User: How can a nanobody hold a site made mostly of polar residues and glycines, with little greasy surface to bury? The target is a Limosilactobacillus lipoprotein.

Target: MIIIAGCQNRQSVKVAYQNANQVQTALNQNKQLNGKYVKIKVTSVVTNDNYGYVMKSNDDDQQLRFVSKEKPKVKSGQTVTLKISSVEGNLGTYIIRYRNLTIN

Starting nanobody: QVQLQQSGGGLVQAGGSLRLSCAASGRTVFINILGWFRQAPGKEREFVGGINFSGSKTTYADSVRGRFTISRDDAKATVYLQMNSLKPEDTAVYYCATKQGTGSSYSESSLSIWGQGTQVTVSS

Predicted structure:
Amino acid sequence: MIIIAGCQNRQSVKVAYQNANQVQTALNQNKQLNGKYVKIKVTSVVTNDNYGYVMKSNDDDQQLRFVSKEKPKVKSGQTVTLKISSVEGNLGTYIIRYRNLTIN
Amino acid sequence: QVQLQQSGGGLVQAGGSLRLSCAASGRTVFINILGWFRQAPGKEREFVGGINFSGSKTTYADSVRGRFTISRDDAKATVYLQMNSLKPEDTAVYYCATKQGTGSSYSESSLSIWGQGTQVTVSS
């Protein structure tokens, strides 16, 4: 069996949560999500003076805010995979920092 | 753990206005509701109003409806109680209270995190 060296643009990662609803449910159950890969569908990207860029997922999901200082290379409607770096709560929202953003 | 820090109390003449603040600080995990309560001397503590952060749905006790308004500032993790058309019978120590996690009940037994209280005195 020949292993192809240098295939670096596709890493098979174990995705712990397959959509934003699963992420929200896990967080509402006080589960620790740091370091886990999750898949979300991005419905919009907006700016916020405190957080920089905010990716939102699900039309009715007012609880999750995926934030970054740098503009994510994503358009509305795309599904992304990302690794959660940290989660903090606020008034009715989870502020989620992440890395390793990839378009699916 | 979530801590609630209150501010904005004081003395005001009847008919005046005052805004109370309740800031969530420390390790804010997630809170879905916040209630305002008040306790006048010699009386039981009573519910004033509350906010469910999902959709910013507010509710008020009949005695304050139309005069008091609850609002939020997410950047400061702060909830406000705007009190207008104040009456001497609004004189009380005001408290904000919440619980971690999901929930929609403003009962005192379900709310485990309480602010320190702030005095509001309305003179005639």

Expert: It has to offer partners for the polar groups that give up water, while covering what nonpolar surface there is. All structures and binding effects here are computed, not measured. Numbering is sequential, with no antibody scheme.

User: In the binder's CDR1, T28 grazes target E88 and G89, F30 rests on Q63 and G92 to Y94, and I31 touches L91 and pairs backbones with G92. Is a mutant with T to K at 28, F to W at 30 and I to R at 31 worth it?

Expert: Probably not; predicted binding falls steeply. No reliable pose emerges, and no single edit can be blamed.

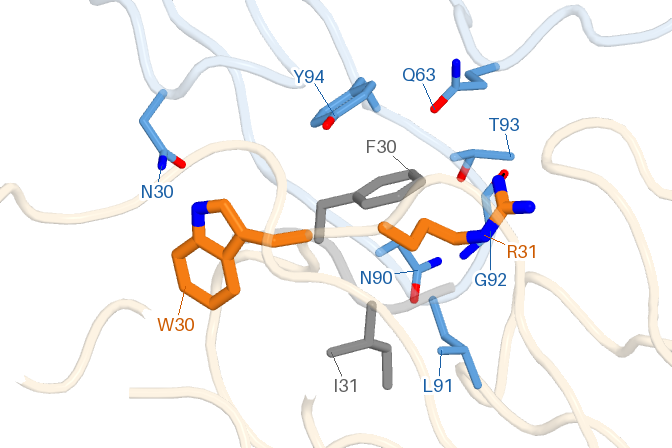
F to W at 30 and I to R at 31 near target Q63 and L91 to Y94, with old side chains gray, new ones orange and target residues blue. Only one of the repeated predictions is pictured each time, with dashes for its possible hydrogen bonds; the text follows the consensus of the predictions, so the two can differ.

User: Is binding worse with just F to M at position 30?

Expert: No, it is predicted to be better, making this the best design so far. Methionine keeps the packing and adds a backbone hydrogen bond to target Y94. Binder R27 and T28 gain bonds to target G89 and N30, though binder T102 leaves target N28. A flexible side chain may let the loop settle.

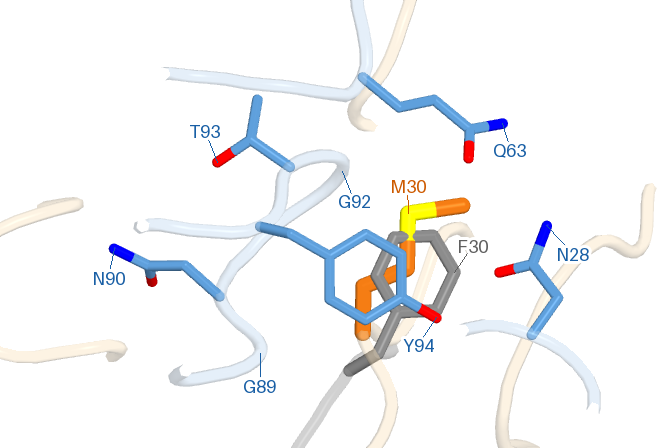
F to M at 30, with target Q63 and G92 to Y94.

User: Binder N32 only brushes target G92. Any penalty from N to I at position 32?

Expert: Yes, a large predicted penalty. The model finds no convincing pose, which so faint a contact doesn't explain.

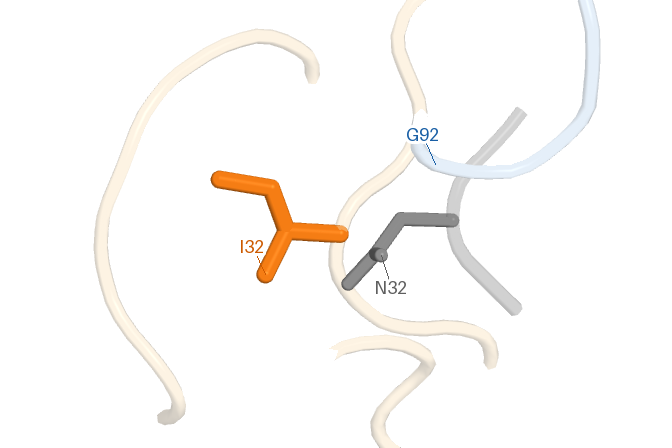
N to I at 32, with target G92.

User: G55, in CDR2, has no steady target contact. Could G to R at position 55 cost some grip?

Expert: No, the modelled grip tightens, and the edit stays. Arginine makes no steady contact either, so the cause is unclear.

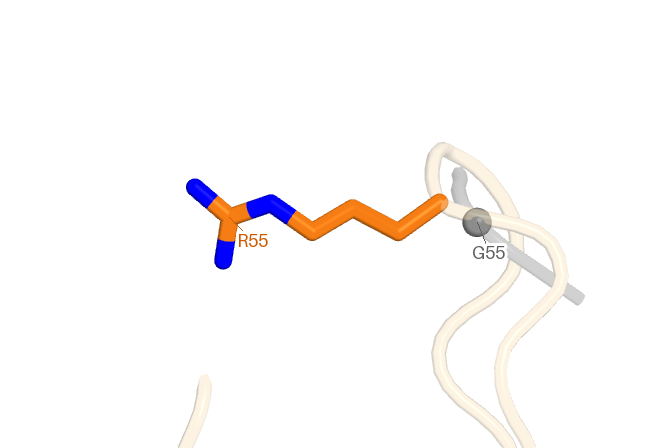
G to R at 55, with no target residue close enough to draw.

User: M30 covers target Q63 and G92 to Y94. Is M to T at position 30 worthwhile?

Expert: Probably not; binding is predicted to drop sharply. Threonine bonds to the target backbone at N90, G92 and T93 but leaves Q63, and binder I31 loses its backbone pairing with N90. In this pose, the new bonds apparently can't replace methionine's packing.

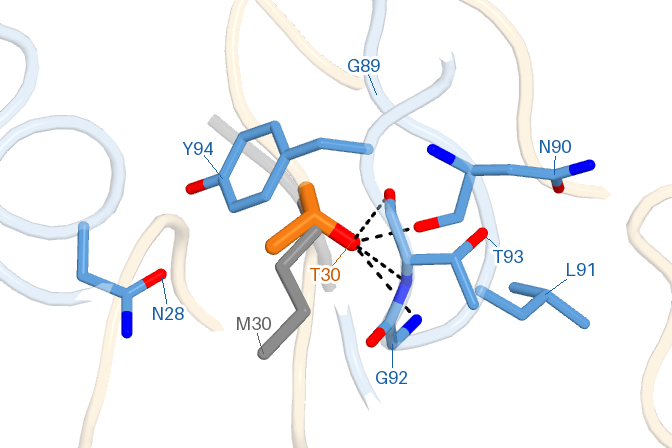
M to T at 30, with target N90 to Y94.

User: Does M to W at that position make a worse binder than the best design so far?

Expert: Yes, far worse in the prediction. Tryptophan covers the same residues and bonds to target G92, but the Y94 bond goes, as do binder R27's bonds to E88 and G89. Its bulk may displace the loop.

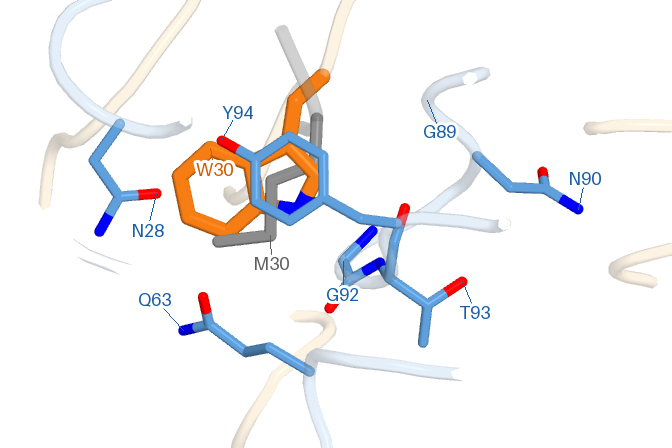
M to W at 30, with target Q63 and G92 to Y94.

User: Binder R27 forms a salt bridge with target E88 and hydrogen bonds with G89. Any penalty from R to K at position 27?

Expert: Yes, a penalty is expected. Lysine keeps the backbone pairing with G89 and touches N90, but loses the salt bridge and the side-chain bond. Arginine's branched tip probably serves several partners better.

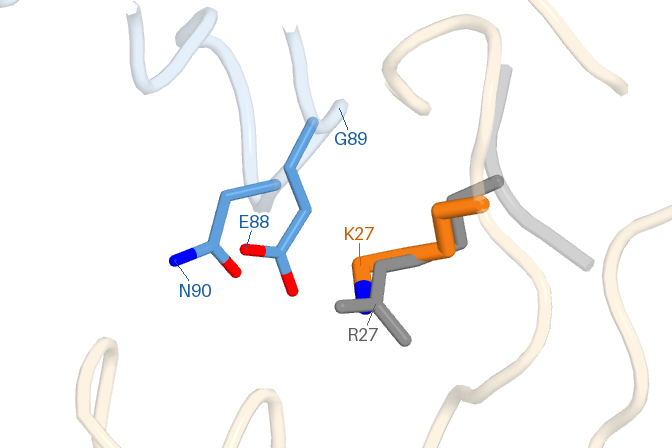
R to K at 27, with target E88, G89 and N90.

User: F53, in CDR2, leans on target L91. Might F to Y at position 53 loosen the hold?

Expert: Yes, the predicted hold weakens greatly, with no trustworthy pose. The added hydroxyl may suit that nonpolar contact poorly.

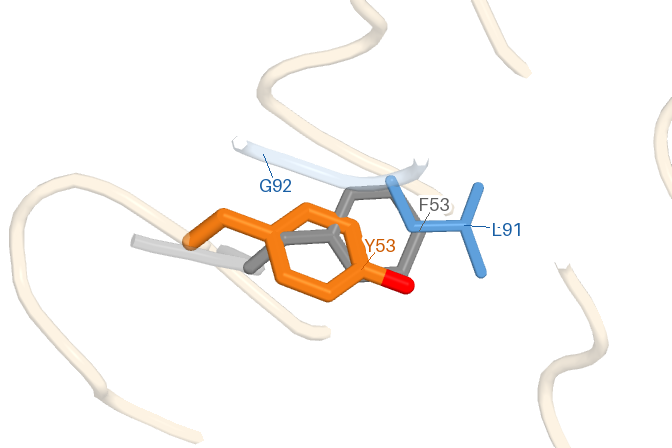
F to Y at 53, with target L91 and G92.

User: Binder V29 packs against target N30. Is V to A at 29 worth trying alongside R to K at 27 and F to D at 53?

Expert: Probably not; a large loss is predicted, without a dependable pose. Lysine was already unfavorable, and a charge beside L91 could add to that, but the effects can't be separated.

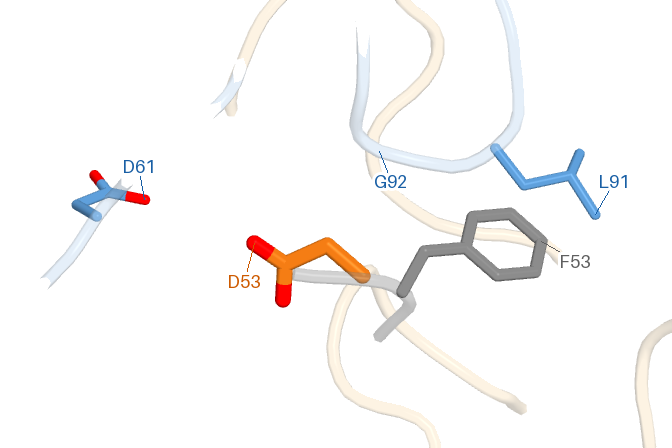
F to D at 53, laid onto the earlier pose, with target D61, L91 and G92.

User: Is binding worse with only V to G at position 29?

Expert: Yes, it is computed to be much worse. Glycine's backbone bonds to target Q63, but binder R27, T28 and I31 lose bonds to target G89, N30 and N90 respectively. The loop may become too flexible.

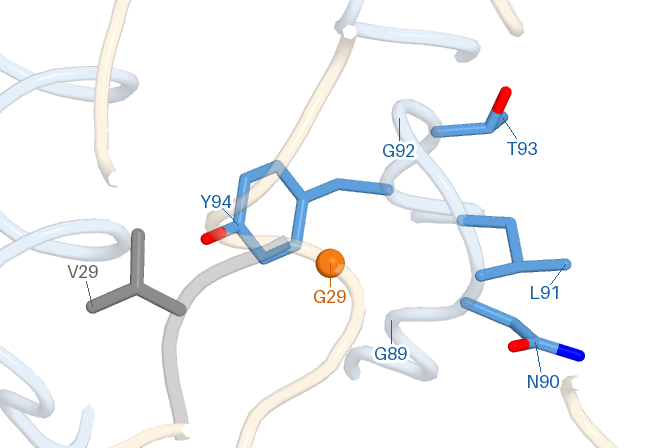
V to G at 29, the old binder laid onto the new pose, with target G89 to Y94.

User: Binder I31 touches target L91 and pairs backbones with N90 and G92. Any cost to I to E at position 31?

Expert: Yes, a heavy predicted cost, and no credible pose. Burying a carboxylate against leucine is probably unfavorable.

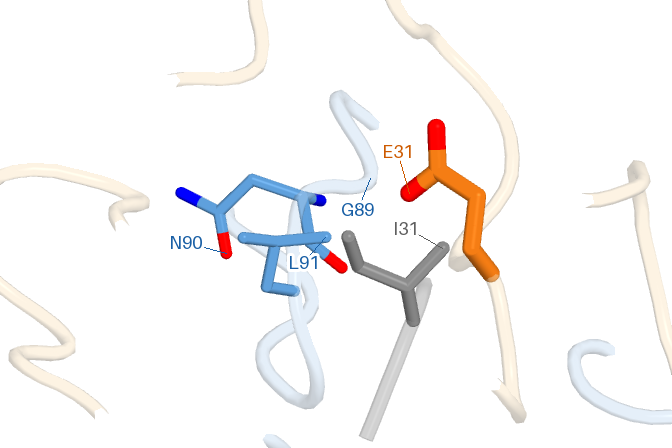
I to E at 31, with target G89, N90 and L91.

User: Binder S54 skims target D61 and G92, and T102, in CDR3, skims N28 and Q63. Could F to W at 53, S to A at 54 and T to D at 102 weaken the grip?

Expert: Yes, the modelled grip loosens greatly, and the pose is uncertain. Crowding at target L91 is possible, but no edit is isolated.

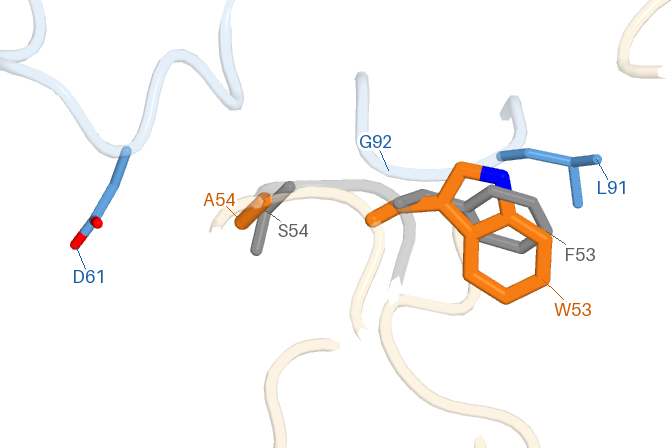
F to W at 53 and S to A at 54, with target D61, L91 and G92.

User: Binder 27, 29 and 30 contact target E88, N30 and Y94 respectively. Are R to H at 27, V to T at 29 and M to N at 30 worth it?

Expert: Probably not; predicted binding plunges, and no pose is convincing. Losing arginine's charge and methionine's packing could both contribute.

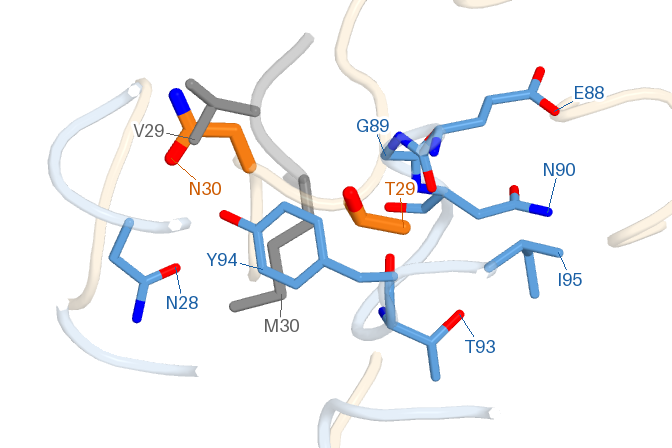
V to T at 29 and M to N at 30, laid onto the earlier pose, with target E88 to N90, T93 and Y94.

User: Binder V29 rests on target N30, while N32 and T102 hardly touch the target. Is binding worse after V to A at 29, N to I at 32 and T to S at 102?

Expert: No, it is predicted to improve, and all three carry forward. The pose shifts: A29 packs on target Y94 and bonds through its backbone to Q63 and N90, I32 packs on Q63, and S102 bonds to D61. Binder R27 trades its bonds to E88 and G89 for the backbone of target L27 and N28. Isoleucine at 32 was unfavorable alone, so its effect seems to depend on the accompanying edits.

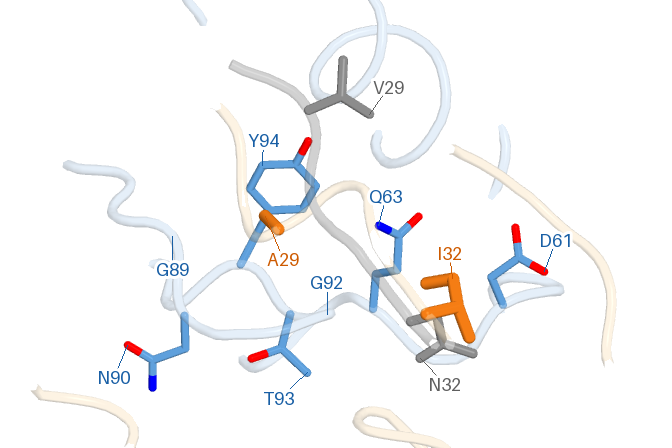
V to A at 29 and N to I at 32, the old binder laid onto the new pose, with target D61, Q63, N90 and Y94.

User: S110, in CDR3, makes no lasting target contact. Any penalty from S to A at position 110?

Expert: None predicted, and no bonus either. Alanine also makes no steady contact, and serine stays.

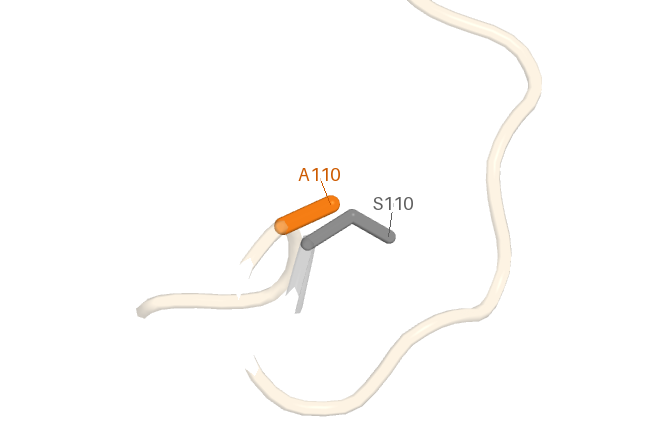
S to A at 110, with no target residue near enough to draw.

User: Binder T28 now touches target L91 and pairs backbones with G92, M30 only grazes the target, S54 contacts D61, Q62 and R65, and S112 has no steady partner. Could T to V at 28, M to T at 30, S to G at 54 and S to T at 112 cost some grip?

Expert: No, the predicted grip tightens, and all four are kept. V28 preserves threonine's contacts, G54 retains only the backbone bond to R65, and T112 still has no partner. Binder R27 gains a bond to target N30, while I31 stops packing on L91. Threonine at 30 is probably tolerated now because that position barely reaches the target. No single edit can take the credit.

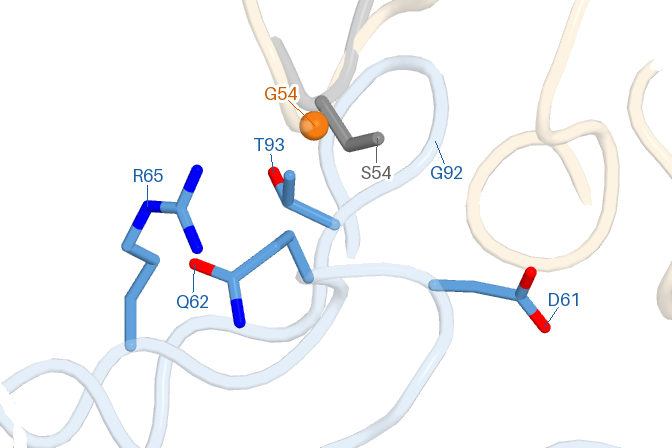
S to G at 54, with target D61, Q62 and R65.

User: Which design is best overall, and what does this target want?

Expert: That last mutant, with a confidently modelled interface and far better predicted binding than the start.

Final nanobody: QVQLQQSGGGLVQAGGSLRLSCAASGRVATIIILGWFRQAPGKEREFVGGINFGRSKTTYADSVRGRFTISRDDAKATVYLQMNSLKPEDTAVYYCATKQGSGSSYSESSLTIWGQGTQVTVSS

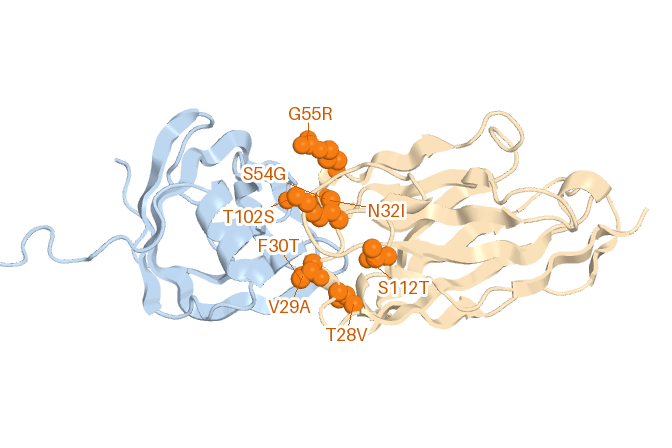
The final complex, target pale blue and binder pale orange, with side chains that differ from the start as orange spheres.

The predictions favor a CDR1 whose backbone at 28, 29 and 31 pairs with target N90 and G92. Nonpolar binder residues cover the nearby surface: V28, F53 and framework A77 on L91, a small A29 on Y94, and I32 on D61 and Q63. Polar groups secure the edges, with binder R27 bonding to target L27, N28 and N30, R55 to the D60 backbone, framework R72 to the L91 backbone, S102 to D61, and G54's backbone to R65.

In the earlier pose, the predictions disfavor lysine at 27, glycine at 29, tryptophan at 30, glutamate at 31 and tyrosine at 53. Threonine at 30 and isoleucine at 32 appear only in favorable mutants with the shifted pose, so they are best kept with their accompanying edits.